Swapping residues in a nanobody against a bacterial histidine phosphatase family protein

Target, a bacterial histidine phosphatase family protein: MKMNFIPSFLTYMLLNFSTVLFAANSVETPNLENSINDTQLISGLRHGGYILYFRHGKTNHNTFDSDRINLKNCATQRLLSEEGRKEMSWIGDVIRQLDIKIGAVISSPYCRSIDTATLAFGSTEIHPDLKHTIIADEATMNLQAKALQKMLSKIPTTEGANDVLSAHTANLQEAVGIWPKPEGVAIVFKPEGNSFKYIATIRPTDWQRLLKVAGQ

Starting nanobody, numbered sequentially like the target: QVQLQESGGGLVQPGGSLRLSCAASGLTSSILATGWFRQAPGKEREFVAMISSDGDDTDYADSVKGRFTISRDNGKNTVYLQMDSLKPEDTAVYYCAARVRIRTTGIYIELKYSWGQGTQVTVSS

In silico complex, binder last:
């Protein structure tokens, strides 16, 4: 029996490739490191060309969605808390103070995501493929994941602006492998047309730090 | 690559309680959400409850809200369905299901359900 040895370098690359993929898929949630520092992040966002994926703001977790067909009725949905509403309005104010231009704003049809987008940015368009996916069937969850990957790949068309997506936890985890935490977090992506890169995680409390860095 | 094993089914009287368990093994880091579906004789399989792997999202079928509670044990890869105030119409085979992110060749990403073998719940006087 002839044993065809894979070169030691290739063997290590296969083992390391598995480790890297596992680390990227399993570690990305709470320990994801920004690819750039705060000064670079602020400068980049001011230049534009990024996508900010917001997980909807803080909600009242003692309530549940009860009608997944008529999403225009907010009374049947888990909604932003008063704290969540104030926090998203404040984040919008900070983004404006930082002179970060926003172009397209697109949200899930769920009221908590619409409210997140409108409280921070004034208005939003609705895309049905951003709706909550945790109970979707196999075909629907794959369609929505592919649609989100395509949205994250699209370069913003308004010069100097960033685009916003407002949606849920499962959408991003299923499409990208990132757990967006906590509620109200922004995950920053750089679209490249037919691909995208993760850039940064901006937690709600991080905006205060970014204001301080920008004032220097 | 994900295996799901249910336990805790059985025979119970109306108004009684059962607790189902679903233990996951294999490539559990790929699990995004775990939950329960059920299938009564002659009926389509239907959603019961789901919980995300980070524990932040739960969802229930309208027919079980207020009676059933889904939960997970951090670190044990186990999801529980506490079933209270059981009714004859809850009689079904209960399947554990996991929503799993997998990769194929290249950068292609594929999502699927992995299923347990099912456990019988019978509510009868």
């Amino acid at each position: 029996m002839k044993m065809n040895f894979i070169p030691s370098f290739l063997t290590y690359m296969l083992l390391n490739f598995s480790t890297v993929l596992f680390a990227a898929n399993s570690v990305e949630t709470p320990n994801l490191e920004n690819s750039i520092n705060d000064t670079q992040l602020i400068s980049g966002l001011r230049h534009g060309g990024y996508i900010l994926y917001f997980r909807h703001g803080k909600t009242n977790h003692n309530t549940f969605d009860s009608d997944r067909i008529n999403l225009k009725n907010c009374a049947t949905q888990r909604l932003l808390s008063e704290e969540g509403r104030k926090e998203m309005s404040w984040i919008g104010d900070v983004i404006r103070q930082l002179d970060i231009k926003i172009g397209a704003v697109i949200s899930s049809p769920y009221c908590r995501s619409i409210d997140t987008a409108t409280l921070a940015f004034g208005s939003t368009e609705i895309h049905p493929d951003l709706k909550h996916t945790i109970i979707a069937d196999e075909a629907t969850m794959n369609l929505q994941a592919k649609a989100l990957q395509k949205m994250l790949s699209k370069i913003p068309t308004t010069e100097g602006a960033n685009d916003v997506l407002s949606a849920h936890t499962a959408n991003l985890q299923e499409a990208v492998g990132i757990w967006p935490k906590p509620e109200g977090v922004a995950i920053v992506f750089k679209p490249e047309g037919n691909s995208f890169k993760y850039i940064a995680t901006i937690r709600p409390t991080d905006w205060q730090r970014l204001l301080k860095v920008a004032g220097q | 690559q994900v295996q799901l094993q249910e336990s805790g089914g059985g025979l119970v009287q109306p108004g009684g309680s059962l607790r189902l368990s679903c233990a996951a093994s294999g490539l559990t880091s790929s699990i995004l959400a775990t939950g329960w579906f059920r299938q009564a004789p002659g009926k389509e399989r239907e959603f019961v409850a789901m919980i995300s792997s980070d524990g932040d999202d739960t969802d229930y079928a309208d027919s079980v809200k207020g009676r059933f509670t889904i939960s997970r044990d951090n670190g044990k890869n186990t999801v529980y369905l506490q079933m209270d105030s059981l009714k004859p119409e809850d009689t079904a085979v209960y399947y554990c299901a996991a929503r799993v992110r997998i990769r194929t060749t290249g950068i292609y990403i594929e999502l699927k359900y992995s299923w347990g073998q099912g456990t019988q719940v019978t509510v009868s006087s």

Every structure and binding outcome here comes from computation, and nothing has been measured.

1. Should Arg99Leu be considered a predicted gain-of-binding variant? No, it loses heavily against the reference, meaning the best design so far. The binder's Arg99, in CDR3, hydrogen-bonds to the backbone of target Thr133, Ile134 and Ala136, packs against Ile134 and Met141, and forms a salt bridge with Glu174. Leucine yields no reliable complex, probably because its side chain offers neither hydrogen bonds nor charge.

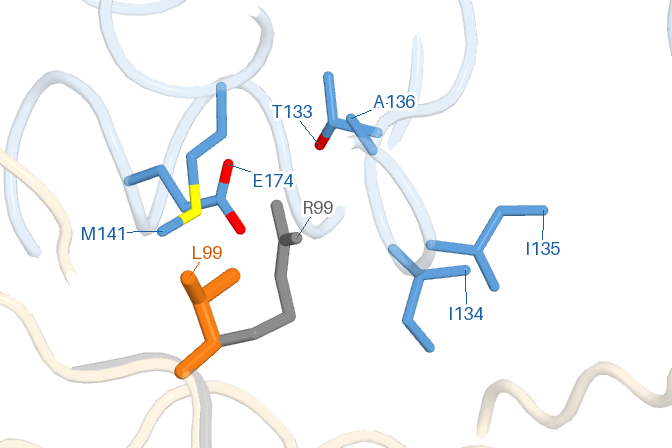
Arg99Leu is laid onto the earlier pose near target Thr133, Ile134, Ala136 and Glu174, with the old side chain gray, the new one orange and target residues blue. In every panel, a dashed line is a polar contact in that particular model; the text counts only contacts that most of the models share.

2. Does Asp59Glu + Ile109Val make this a better binder in the model? Yes, and it becomes the reference. In CDR2, the longer Glu59 keeps the contacts with target Arg68 and Ile135 and also reaches His132 and Ile134, though it nears the like-charged Asp65. In CDR3, Val109 rests against target Ala145, where isoleucine only grazed the surface. Either swap could be responsible.

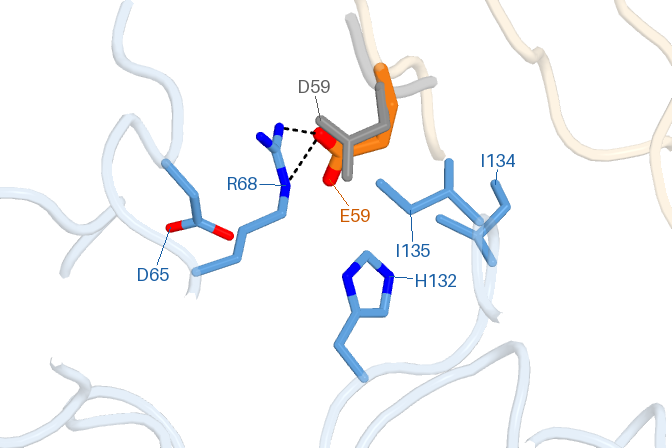
Asp59Glu is shown with target Asp65, Arg68, His132, Ile134 and Ile135.

3. Is predicted complex formation favored or disfavored by Lys112Trp? Strongly disfavored. Lys112, in CDR3, lies against target Glu138, and with tryptophan the model finds no convincing placement. A flexible, positive side chain may suit this acidic neighbor better than a bulky ring, although one packing contact hardly explains so large a drop.

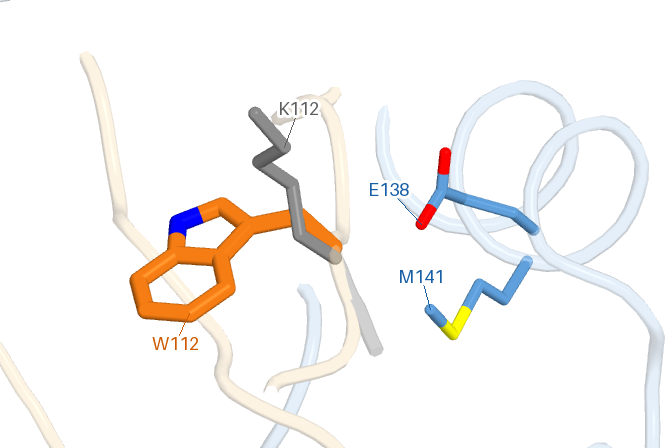
Lys112Trp is laid onto the earlier pose beside target Glu138 and Met141.

4. Is Leu32Ala + Leu111Ile a gain, a loss or neutral for computed binding? A loss. In CDR1, Leu32 packs against target Gln173 and Glu174, which the small alanine only brushes. In CDR3, Ile111 keeps its backbone hydrogen bond to target Asn142 but stops packing against it. The binder shifts, losing its Arg99 bond to Ala136 and its Tyr113 contact with Asp137. Thinner packing at either position could be the cause.

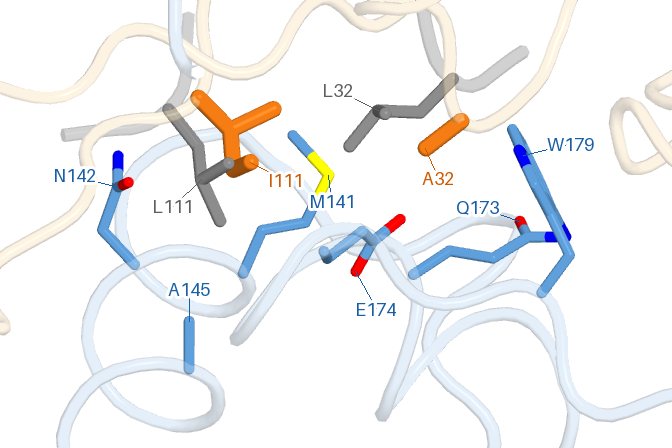
Leu32Ala + Leu111Ile is shown with target Met141, Asn142, Gln173, Glu174 and Trp179.

5. Is the expected effect of Asp57Leu + Arg99Pro on affinity enhancing, neutral or detrimental? Severely detrimental. Leucine cannot make the salt bridge from CDR2's Asp57 to target Arg78, and proline cannot supply Arg99's hydrogen bonds or its pairing with target Glu174. No dependable complex emerges. Design 1 suggests that losing Arg99 could be enough, but the two swaps are not separated here.

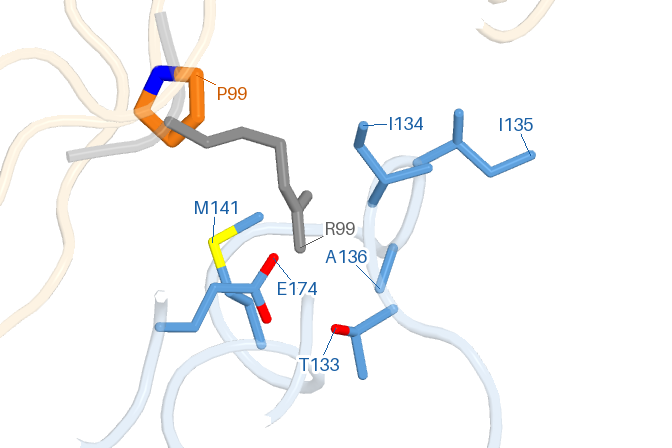
Arg99Pro is shown with target Thr133, Ile134, Ala136, Met141 and Glu174.

6. Is Arg101His predicted to be better, worse or a tie? Worse. Arg101, in CDR3, hydrogen-bonds to the backbone of target Glu174 and touches Val176, whereas the shorter histidine meets Ala23 instead. The nanobody moves, and its Leu111 and Lys112 lose their packing against target Asn142 and Glu138. Arginine's reach may help hold this loop in place.

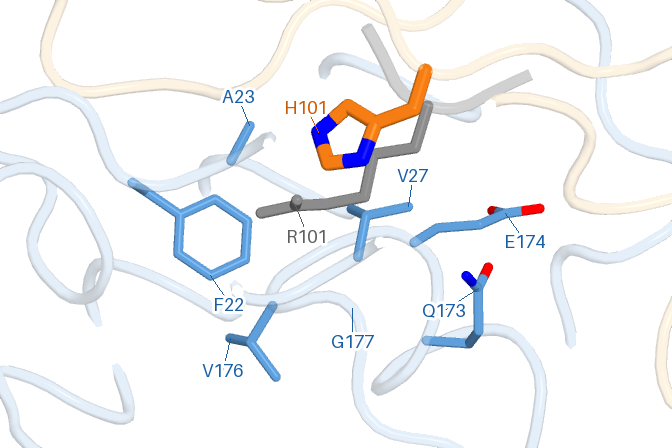
Arg101His is shown with target Ala23, Glu174 and Val176.

7. Should Arg99Lys count as a gain-of-binding variant in the model? Yes, and it is the new reference. Lysine preserves the hydrogen bonds to target Thr133 and Ile134, the packing on Met141 and the salt bridge with Glu174, so a positive hydrogen-bond donor appears to be what this site needs. The bond to Ala136 goes, as does the binder's Asp57 bridge to Arg78, as the pose adjusts. These contacts do not explain why lysine beats arginine.

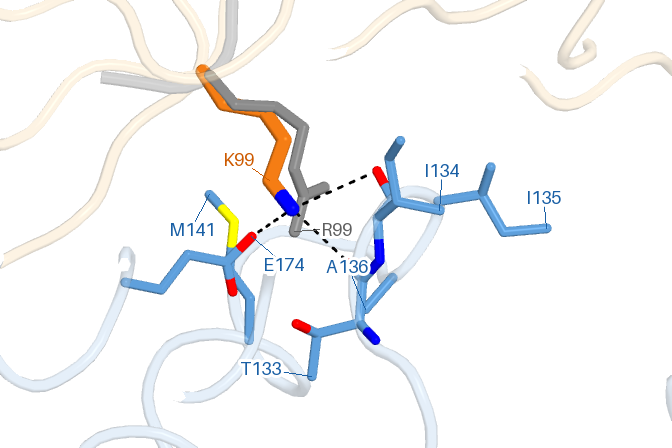
Arg99Lys is shown with target Thr133, Ile134, Ala136, Met141 and Glu174.

8. Does Arg101Ile + Ile107Phe make a better predicted binder? No, a worse one. Arg101 now only skims the target around Glu28 and Gln173, and isoleucine finds no lasting contact. Phe107, also in CDR3, keeps the backbone hydrogen bond to target Gln149 and trades Ser195 for Val176 and Phe196. As the binder shifts, its Leu32 reaches target Val27 but its Asp57 leaves Ile134. This design alone cannot assign the loss to either swap.

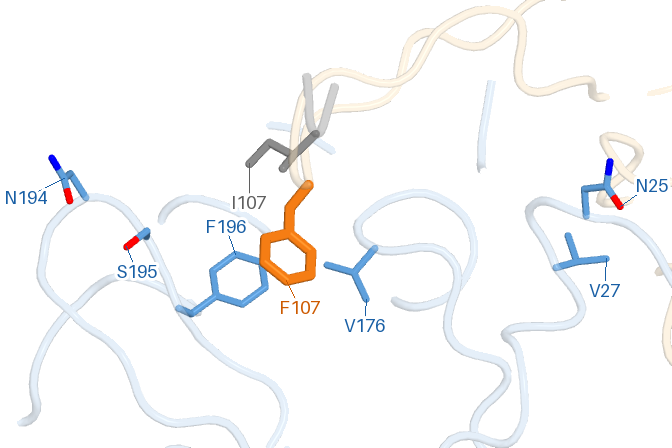
Ile107Phe is shown with target Val176, Ser195 and Phe196.

9. Is modelled complex formation favored or disfavored by Ile107Leu? Neither; it is about the same, and the reference stays. Leucine packs against target Phe196, giving up the contacts with Gln149 and Ser195. Elsewhere, the binder's Tyr60 meets target Phe64, while its Tyr113 loses a backbone bond to Glu138. These exchanges seem to cancel out.

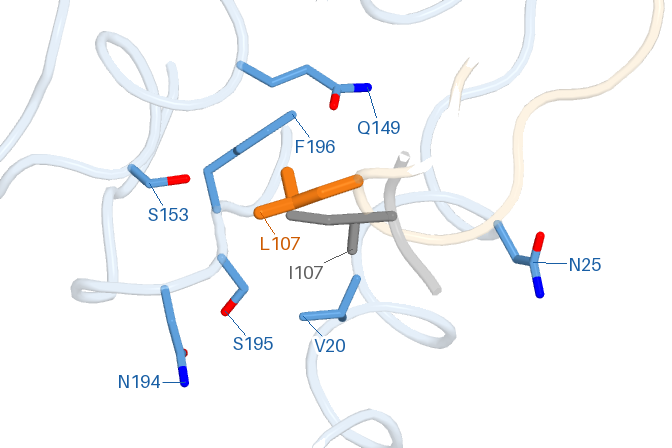
Ile107Leu is shown with target Gln149, Ser195 and Phe196.

10. Is Asp54Trp a predicted gain, loss or neutral change for binding? A loss. Asp54, in CDR2, lies against target Trp179 and forms a salt bridge with Lys181. Tryptophan keeps only the packing, while the binder's Ser52 and Ser53 come away from Trp179 and its Asp57 from Ile134. The large ring probably crowds its neighbors as well as removing a useful charge.

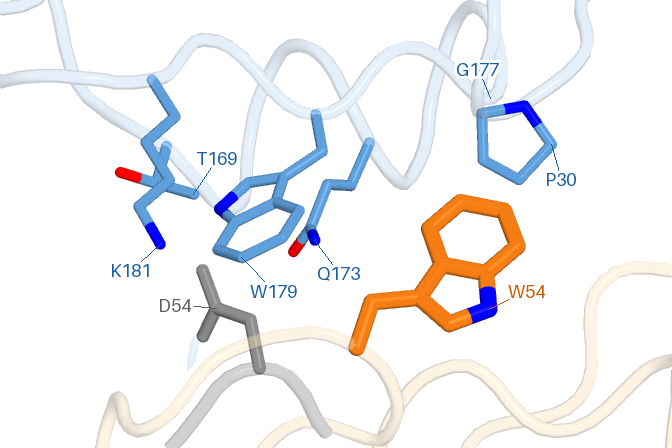
Asp54Trp is shown with target Trp179 and Lys181.

11. Does Asp54Val + Leu111Ser enhance computed affinity, leave it alone or harm it? It harms it. Val54 touches target Glu28 and Trp179 but cannot pair with Lys181. The small, polar Ser111 retains Met141 and the backbone bond to Asn142, yet no longer packs on Asn142 or Glu174. In the altered pose, the binder's Asp57 bridges to target Arg55 but leaves Ile134, and its Ser53 leaves Trp179. Both swaps may contribute.

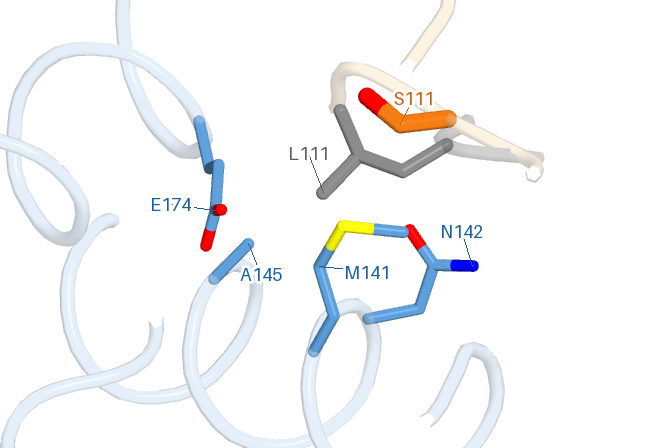
Leu111Ser is shown with target Met141, Asn142 and Glu174.

12. Is Tyr113Asp expected to bind better, worse or equally well? Far worse. Tyr113, in CDR3, hydrogen-bonds to the backbone of target Ala136, packs against Asp137, Glu138 and Met141, and bonds to Glu138 through its own backbone. Aspartate gives no trustworthy pose, likely because it removes the ring and puts a negative charge beside two acidic residues.

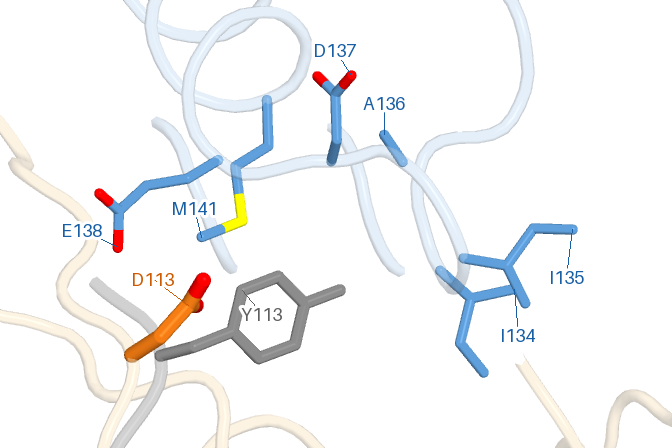
Tyr113Asp is laid onto the earlier pose near target Ala136, Asp137, Glu138 and Met141.

13. Should Ile107Phe by itself be considered a predicted gain-of-binding variant? No, it is roughly neutral, and the reference is unchanged. Phenylalanine only grazes target Gln149, losing isoleucine's hydrogen bond there and its packing on Ser195, so those contacts seem dispensable. The loss in design 8 therefore points to Arg101Ile, alone or in combination.

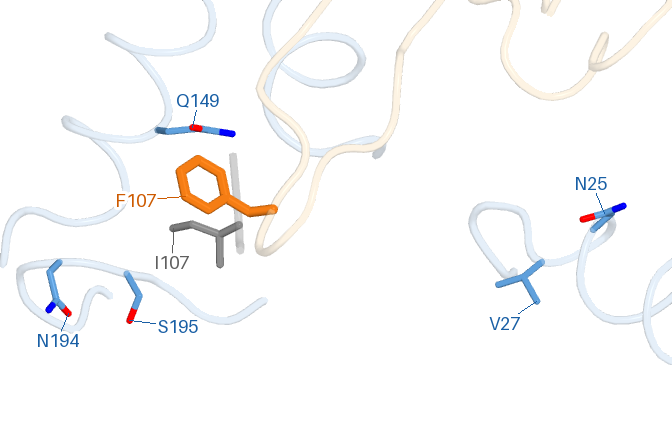
Ile107Phe is shown with target Gln149 and Ser195.

14. Does Leu32Phe make this nanobody a better binder in the prediction? Yes, and it takes over as the reference. Phenylalanine keeps leucine's packing against target Gln173 and Glu174 and extends to Trp179. The pose moves, and the binder's Tyr60 loses a backbone bond to target Arg68. The larger ring plausibly fills this patch better, consistent with the weak contacts of alanine in design 4.

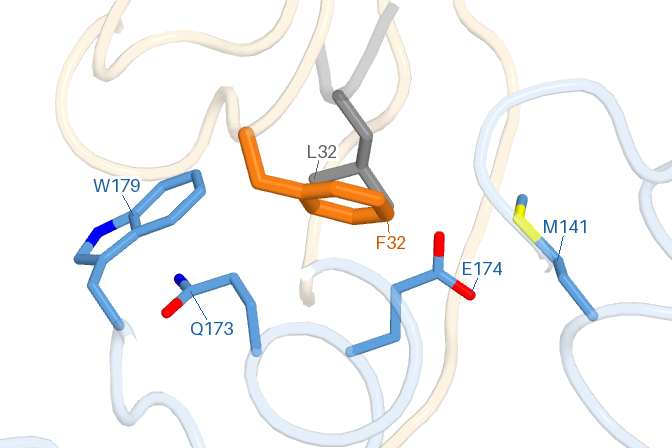
Leu32Phe is shown with target Gln173, Glu174 and Trp179.

15. Is computed complex formation favored or disfavored by Asp54Pro + Asp57Asn? Disfavored. Pro54 still touches target Trp179 but forfeits the salt bridge with Lys181. Asn57 loses aspartate's hydrogen bond to target His132 and only brushes Ile134, and the binder shifts. Removing two negative charges from CDR2 is a plausible cause, though their shares are unknown.

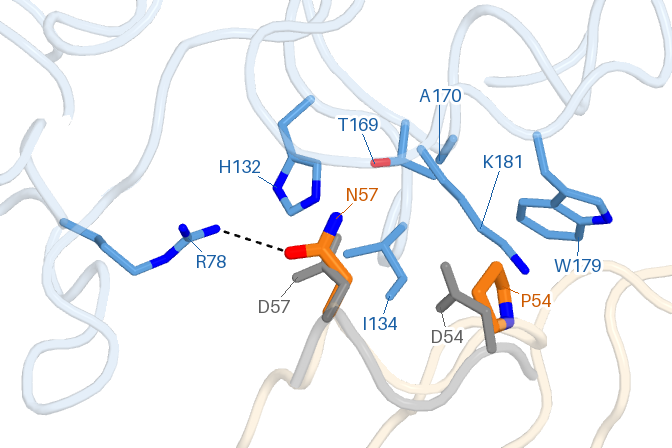
Asp54Pro + Asp57Asn is shown with target His132, Ile134, Trp179 and Lys181.

The best overall is design 14, carrying Leu32Phe + Asp59Glu + Arg99Lys + Ile109Val, with a confidently modelled interface and far better predicted binding than the start.

Final sequence: QVQLQESGGGLVQPGGSLRLSCAASGLTSSIFATGWFRQAPGKEREFVAMISSDGDDTEYADSVKGRFTISRDNGKNTVYLQMDSLKPEDTAVYYCAAKVRIRTTGIYVELKYSWGQGTQVTVSS

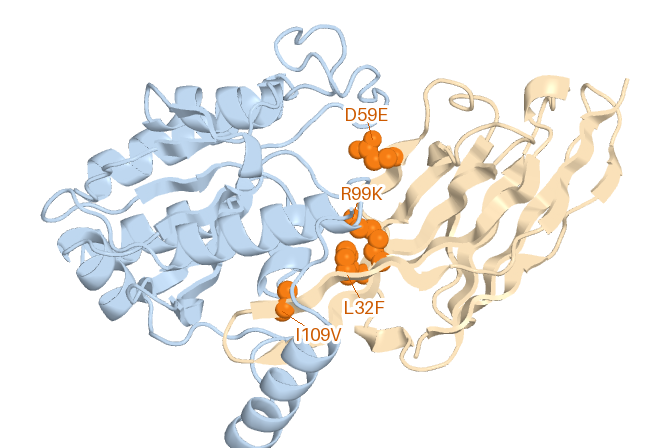
The final complex is shown with the target pale blue, the binder pale orange and the side chains that differ from the start as orange spheres.

For this target, the predictions favor a positive hydrogen-bond donor at binder position 99, preferably lysine, to meet the target's Thr133 and Ile134 backbone and Glu174. They favor keeping Tyr113 and Lys112 against the target around Glu138, along with Arg101 and probably Leu111. Position 32 does best with an aromatic ring spanning target Gln173, Glu174 and Trp179.

They also favor an acidic CDR2, with binder Asp54 facing target Lys181, Asp57 at His132 and Glu59 at Arg68, although Asp57, Glu59 and Val109 were changed only in paired swaps. Position 107 accepts isoleucine, leucine or phenylalanine about equally. The predictions argue against uncharged replacements at binder positions 54 and 101, and most strongly against a nonpolar residue at 99, tryptophan at 112 or aspartate at 113.